Scientist: The target is an HPr-rel-A system PqqD family peptide chaperone from a Gammaproteobacteria bacterium: MQKMWHCPSYDRFHLREWEDEFFLFDAASGDTHLLNALSMAILSLLKQRRLSVDGLIEKLPEAFGAVESPIKRDQLTGYLQQFEEMGLIVSSRSCD

The starting antibody Fv, numbered sequentially along each chain, is: VH: QVQLVQSGAEVKKPGASVKVSCKAFGYTSSISADHWVRQAPGQGLEWVGWINDLYRATRYAQKFQGRVTMTRDTSISTAYMELSRLRSDDTAVYYCARNGNYYFNGPLDYWGQGTMVTVSS VL: DIQMTQSPSSVSASVGDRVTIACQASQSIDDFLNWYQQRPGKAPQLLIYKASNLQSGVPSRFSGSGSGTDFTLTINSLQPEDFATYYCQQYDSSPTTFGGGTKLEIK

In silico complex, binder last:
């Protein structure tokens, strides 16, 4: 059973790009988050797909045109935990 | 909303190169990609490749590898596709298309009007 | 590469008819399939994304279904503007690939 992540609330976020930064306003919580491009790429994948860490490592290079993941597994896990704490993503167990 | 406007029709001889432009009007995020899709007369859609703004990363379909170059000028919101060593079977309408904002891999929400490229002796 | 097979290659129908167009992938693509409509002389337009979600502004007479390898586009009560060519596209795996198209003609 793998921990699976997804971003069910992506469509309610108000997103703006300013220079090299991304501002995400969550209307439900009233919070504003400042995110980098890698964080936005992860969230955009998790909007479309419910993915494990391994699934994200597989899909991220495709999004950036690279052959291998731009981020190591441990770093990615840290991003996902932080996003969950911020209320941006949710986790569940694979029921496949 | 985003509107994509492409450069005008081109007539080329075999062996030449063509460079098609695609200018975006409206807000476009760096987390998106410009795709190029061609359609030979009376035929279906054929994906040529893509480029994104974030890393200027490119991916080309295998049959175009070595002949196609995709570039982007972010300052004028314009993507380019250059196809070299043209053959008669490169005659097609070339479309630019773009994912929605904040998506690299997803549906192609926006399409340009197409650029007819004719390769004949 | 994932091969996308559309059937039929063409279909003739009358205004008011119900039409179903099929798309089959050579391997599972889950639900990562889009449908596009292309009217004669025009660029393609996104119709349905992720197998079953209607793009904004698309009439409710259009619907999509399927997952895995078998997908359908259904048009209920055809209108004159629906006579066009329809393409499916998988975006589960790189490179993205299109089906060969289904031309819907007036009977």
């Amino acid at each position: 059973m793998q921990k699976m992540w997804h971003c069910p609330s992506y469509d309610r976020f108000h997103l703006r790009e300013w220079e090299d930064e991304f501002f995400l306003f969550d209307a439900a919580s009233g919070d504003t988050h400042l995110l980098n491009a890698l964080s936005m790429a992860i969230l955009s994948l998790l909007k479309q797909r419910r993915l494990s860490v391994d699934g994200l490592i597989e899909k991220l290079p495709e999004a950036f045109g690279a052959v291998e993941s731009p981020i190591k597994r441990d770093q990615l896990t840290g991003y996902l935990q932080q996003f969950e704490e911020m209320g941006l993503i949710v986790s569940s167990r694979s029921c496949d | 909303q985003v509107q994509l406007v492409q450069s005008g029709a081109e007539v080329k001889k075999p062996g030449a190169s063509v460079k098609v432009s695609c200018k975006a009007f409206g807000y476009t995020s760096s987390i998106s990609a410009d795709h190029w899709v061609r359609q030979a007369p009376g035929q279906g859609l054929e994906w040529v490749g893509w480029i994104n703004d974030l890393y200027r990363a490119t991916r080309y379909a295998q049959k175009f590898q070595g002949r196609v170059t995709m570039t982007r000028d972010t300052s004028i919101s314009t993507a380019y596709m250059e196809l070299s060593r043209l053959r008669s079977d490169d005659t097609a309408v070339y479309y630019c298309a773009r994912n929605g904002n904040y998506y690299f891999n997803g549906p192609l929400d926006y399409w340009g009007q197409g650029t007819m490229v004719t390769v004949s002796s | 590469d994932i091969q996308m097979t559309q059937s039929p290659s063409s279909v003739s129908a009358s205004v008011g008819d119900r039409v179903t167009i099929a798309c089959q992938a050579s391997q599972s693509i889950d639900d990562f399939l889009n449908w596009y409509q292309q009217r004669p002389g025009k660029a393609p337009q996104l119709l349905i994304y992720k197998a079953s979600n209607l793009q904004s502004g698309v009439p409710s007479r259009f619907s999509g279904s399927g997952s895995g390898t078998d997908f359908t586009l259904t048009i209920n009560s055809l209108q004159p503007e629906d006579f066009a060519t329809y393409y499916c596209q998988q975006y589960d795996s790189s490179p993205t690939t299109f089906g060969g198209g289904t031309k819907l003609e007036i009977k």

Where does it sit?

Colleague: Across a hydrophobic patch that includes target F22, A37, M40, A63 and F64. Around it, VH CDR-H1 meets target E17, near the acidic E19 and D20, while VL faces target Q48, R49, K59 and E62. All structures and binding effects here are computed estimates, untested by experiment.

Scientist: With that design as the reference, is the mutant with VH W50→R, VH Y55→S and VL D92→Y a gain or a loss?

Colleague: A large predicted loss. In the reference, VH W50 rests against target E62, VH Y55 against target F64, and VL D92 forms salt bridges with target R49 and K59. The mutant cannot be placed reliably. Losing those rings and that charge could all hurt, but their effects are inseparable.

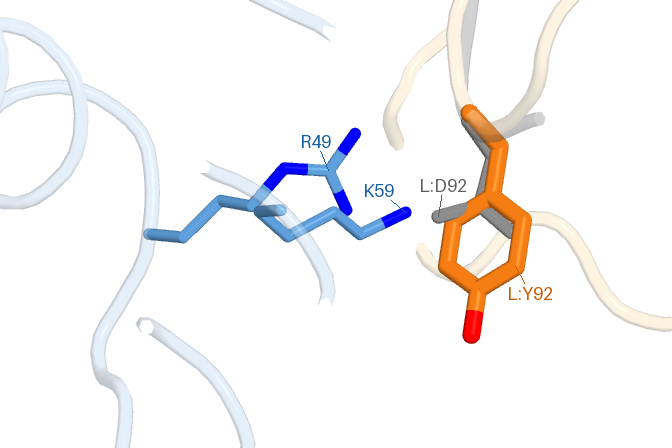
VL D92→Y is overlaid on the reference pose near target R49 and K59, with the old side chain gray, the new one orange and target residues blue. In every panel, a dashed line is a polar contact in that particular model; the description keeps to bonds found in a majority of the models.

Scientist: True or false: VH Y27→R, I31→W and N105→Y together change binding very little.

Colleague: False; predicted binding deteriorates sharply. VH Y27 hydrogen-bonds to target E17, VH I31 touches target M40, and VH N105 makes a backbone hydrogen bond to target Q48. Larger side chains might crowd these spots, though there is no trustworthy pose to show it.

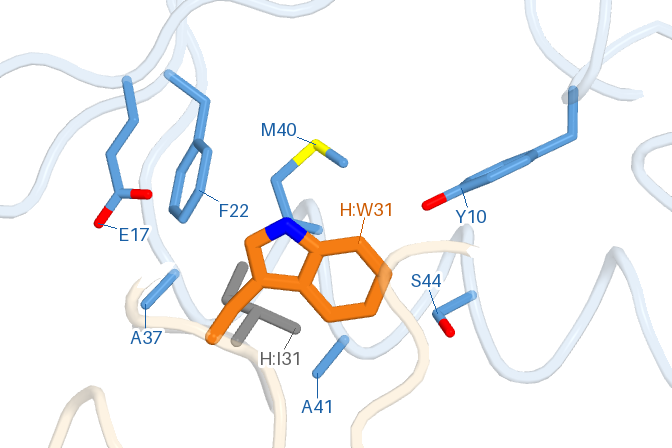
VH I31→W is shown with nearby target residues including F22, A37 and M40.

Scientist: Is VH A57→R with VL S93→G and S94→D an upgrade?

Colleague: No, a steep predicted downgrade. VH A57 only grazes target F64 and G65, while both VL serines lie by target E62, S94 more snugly. An aspartate there might repel the glutamate, but the mutant's placement is uncertain and any of the three mutations could contribute.

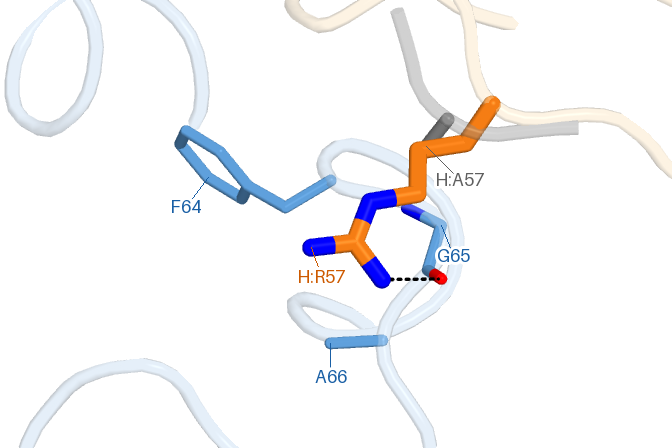
VH A57→R is shown beside target F64, G65 and A66.

Scientist: Would the antibody bind better or worse after VH S30→R, VH I31→L and VL S94→L?

Colleague: Better, by prediction, and this becomes the reference. VH S30 hydrogen-bonds to target E17; arginine keeps the backbone bond, adds salt bridges to target E17 and D20, and reaches the target E19 backbone. VH L31 touches target F22 as well as M40, and VL L94 stays against target E62. Elsewhere, VH S29 gains a hydrogen bond to target E17, while VH Y103 loses its packing against target Q48. A positive charge among acids is a plausible explanation, although the credit belongs to the set.

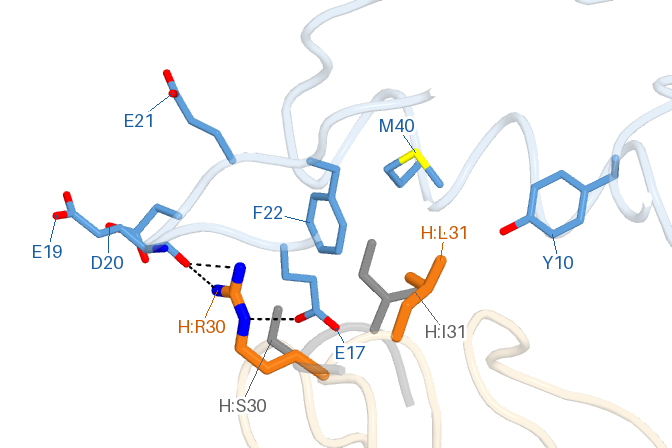
VH S30→R and I31→L are shown with target E17, E19, D20, F22 and M40.

Scientist: What is the expected outcome of VH Y55→F?

Colleague: Likely improved relative to the reference, so it is carried forward. Tyrosine contacts target F64, whereas phenylalanine nestles among target A37, A41, A63 and F64. Dropping the hydroxyl presumably lets the ring settle into this nonpolar patch without burying a polar group.

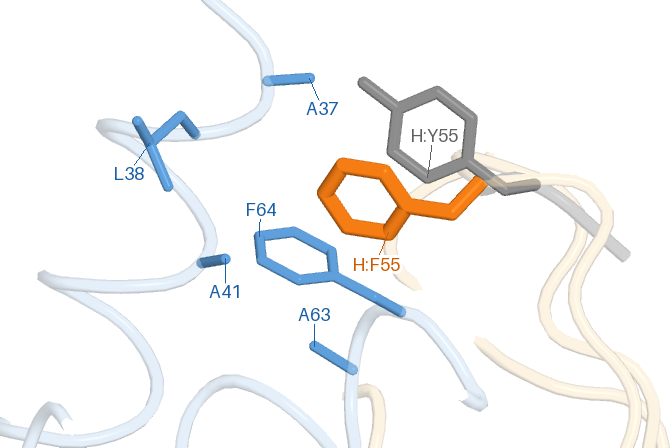
VH Y55→F is shown among target A37, L38, A41, A63 and F64.

Scientist: In your view, is VL D30→E a gain or a loss?

Colleague: Seemingly neither; the prediction is a wash, and the reference keeps aspartate. Neither residue holds a steady target contact here, so lengthening the acid appears to change little.

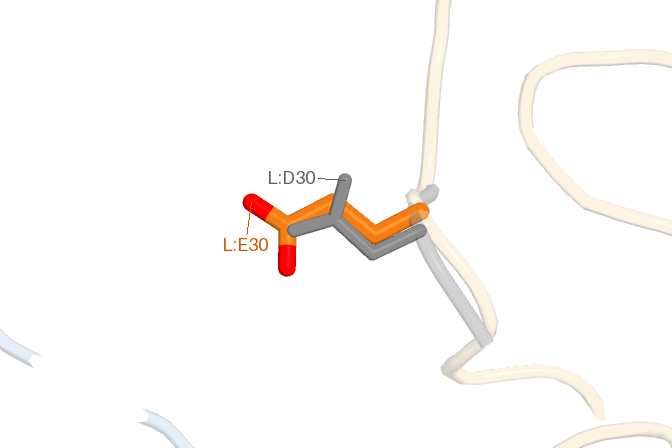
VL D30→E is shown with no target residue close enough to draw.

Scientist: True or false: VH S29→R makes little difference to binding.

Colleague: False; modelled binding deteriorates greatly. Serine hydrogen-bonds to target E17, which arginine merely brushes. VH Y27 also loses its bond to that glutamate and VH F55 its contact with target A63, though VH L54 picks up target A41. Even beside an acid, a small hydrogen-bonding residue apparently fits this position better than a long positive one.

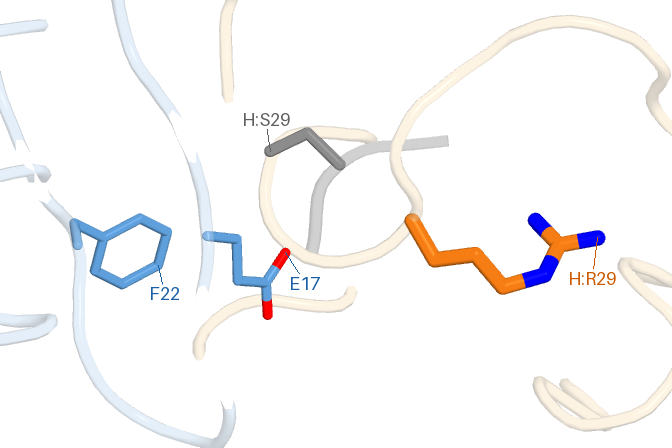
VH S29→R is shown near target E17 and F22.

Scientist: Is VH F55→W an upgrade?

Colleague: No, a predicted downgrade. Both rings touch target A37, A41, A63 and F64, so the contacts don't explain it. The larger indole may fit the same space less comfortably.

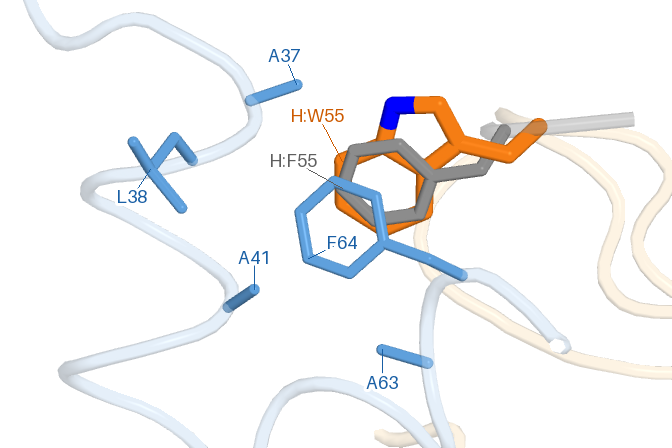
VH F55→W is shown among target A37, L38, A41, A63 and F64.

Scientist: Would binding be better or worse after VH F55→S, VH N105→S and VL L94→R?

Colleague: Much worse, according to the prediction. VH S55 still touches target F64 and bonds to its backbone, but gives up target A37, A41 and A63. VH S105 turns a glancing contact with target Q48 into a backbone hydrogen bond, and VL R94 adds a salt bridge to target E62. Neighboring VH packing also shifts, and VL D92 loses its backbone bond to target K59. The new polar contacts seemingly cannot repay these losses.

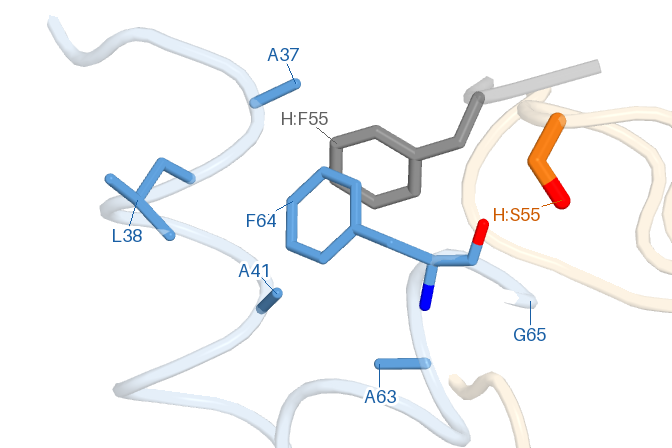
VH F55→S is shown with target A37, A41, A63, F64 and G65.

Scientist: Give me the expected outcome of VH F55→I.

Colleague: Likely severely impaired relative to the reference. Of phenylalanine's partners, isoleucine retains only target F64. VH R30, W50 and N52 lose contacts with target E19, E62 and A63, respectively, while VH R59 and F104 gain hydrogen bonds. I infer that hydrophobicity alone is insufficient: a short, branched side chain cannot cover the patch as a flat ring does.

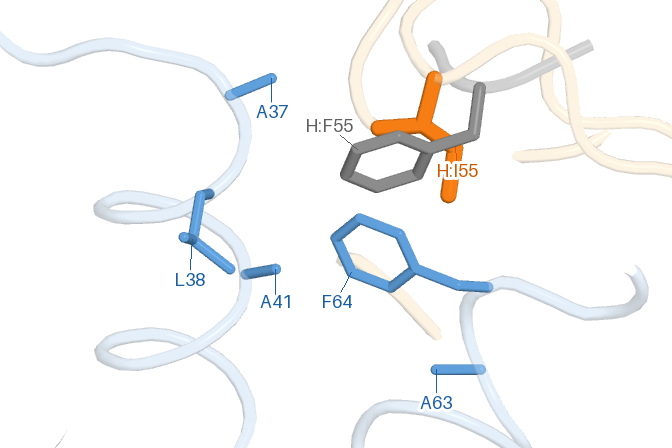
VH F55→I is shown among target A37, L38, A41, A63 and F64.

Scientist: Is the combination of VH R30→E, N52→H and F55→I a gain or a loss?

Colleague: A heavy predicted loss, with no dependable pose. Glutamate replaces the arginine paired with target D20, probably inviting repulsion, and histidine replaces the asparagine bonded to the target A63 backbone. Since VH F55→I is already very damaging alone, their added cost is unclear.

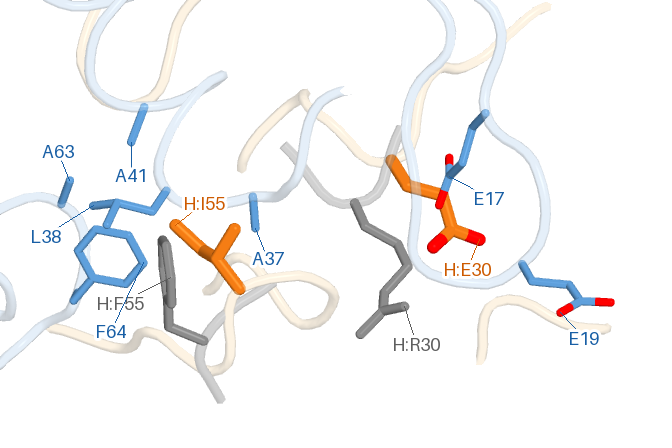
VH F55→I and R30→E are shown with target E17, E19, A37, A41, A63 and F64.

Scientist: True or false: VH R30→S, VH G106→P and VL F32→L leave binding much as it is.

Colleague: False; expected binding falls steeply. VH S30 hydrogen-bonds to target E17 but lacks arginine's links to target E19 and D20, and VH Y27 loses its bond to target E17. VH P106 skims target Q48 as glycine does, and VL L32 still meets target Q48 and R49. That suggests the missing arginine matters, though proline could also strain its loop.

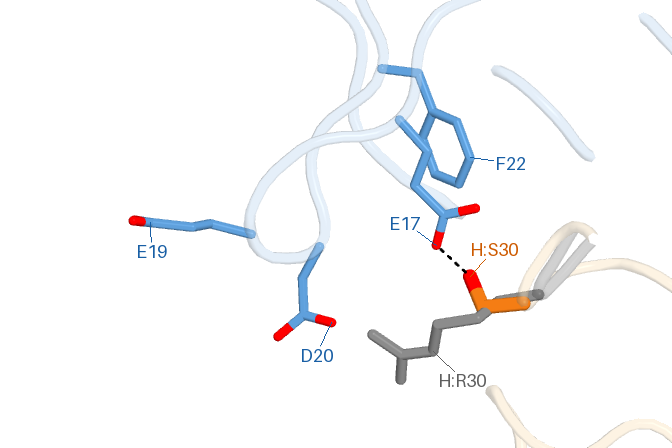
VH R30→S is shown beside target E17, E19, D20 and F22.

Scientist: Is VH N101→I with VL D30→E and F32→L an upgrade?

Colleague: No, more of a predicted sidegrade, so the reference stands. VH position 101 goes from no steady contact to brushing target L15. VL E30 forms a salt bridge with target R49 that aspartate lacks, while VL L32 keeps target R49 but releases Q48. VH W50 also leaves target E62, and VL D92 loses its backbone bond to target R49. Gains and losses may simply cancel.

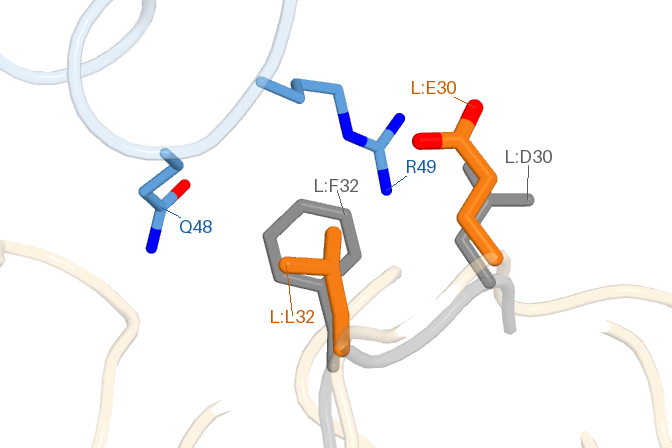
VL F32→L and D30→E are shown beside target Q48 and R49.

Scientist: Would it bind better or worse after VH F55→W, VH Y102→G and VL S93→Y?

Colleague: Worse, as modelled. Here VH W55 keeps target A37 and F64 but misses A41 and A63. VH G102 trades tyrosine's packing against target L15 for a backbone bond to target S44. VL Y93, like serine, hardly reaches target K59 and E62. VL D30 and D92 gain salt bridges, although D92 loses a backbone bond. Tryptophan is unfavorable alone, so the other mutations' roles remain unresolved.

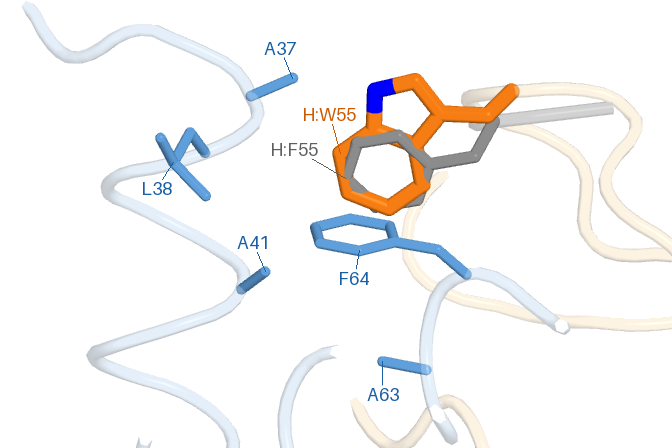
VH F55→W is shown with target A37, L38, A41, A63 and F64.

Scientist: What outcome is expected for VH N105→P with VL D30→E and F32→L?

Colleague: Likely improved, making this the new reference. Where VH N105 only grazes target Q48, proline lies against target L45 and Q48 and makes a backbone hydrogen bond to the latter. Neighboring VH F104 gains a backbone bond to target S44. Again, VL E30 pairs with target R49, VL L32 keeps that arginine but releases target Q48, and VL D92 loses its backbone bond to target R49. The same VL mutations bring no net benefit alongside VH N101→I, which points toward proline, perhaps through packing and a steadier loop, though no mutant isolates it.

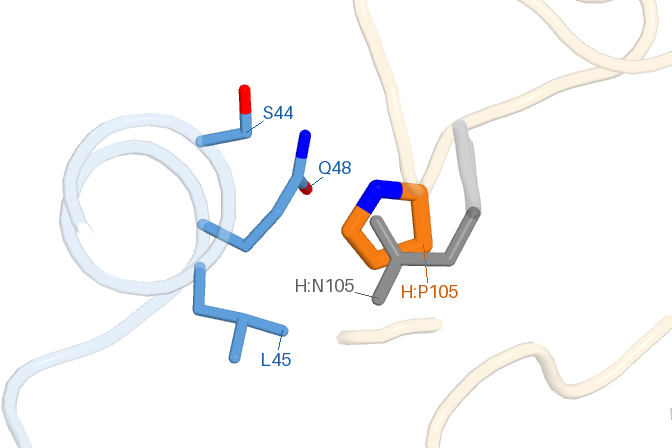
VH N105→P is shown with target S44, L45 and Q48.

Scientist: Which design is best overall?

Colleague: That one, with far better predicted binding than the start and a confidently modelled interface. It carries VH S30→R, I31→L, Y55→F and N105→P, plus VL D30→E, F32→L and S94→L: VH: QVQLVQSGAEVKKPGASVKVSCKAFGYTSRLSADHWVRQAPGQGLEWVGWINDLFRATRYAQKFQGRVTMTRDTSISTAYMELSRLRSDDTAVYYCARNGNYYFPGPLDYWGQGTMVTVSS VL: DIQMTQSPSSVSASVGDRVTIACQASQSIEDLLNWYQQRPGKAPQLLIYKASNLQSGVPSRFSGSGSGTDFTLTINSLQPEDFATYYCQQYDSLPTTFGGGTKLEIK

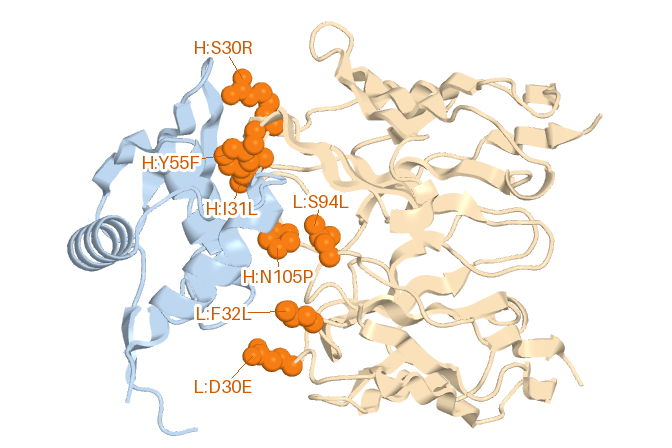
The whole final complex is shown with the target pale blue, the binder pale orange and side chains that differ from the start as orange spheres.

Scientist: What does this target want from a binder?

Colleague: The predictions favor phenylalanine at VH 55, covering target A37, A41, A63 and F64, with VH L31, L54 and Y102 extending the packing over target M40, F22 and L15. At the acidic edge, they favor arginine at VH 30 for target E17 and D20, supported by hydrogen bonds from VH Y27 and the small S29.

Elsewhere, they favor proline at VH 105 against target L45 and Q48, and acids at VL 30 and 92 facing target R49, with D92 also reaching target K59. These choices, like the arginine, draw their support from combined mutations.

The clearest things to avoid are arginine at VH 29 and isoleucine or tryptophan at VH 55, where even tyrosine trails phenylalanine. Added salt bridges are not expected to rescue a poor fit at that hydrophobic patch.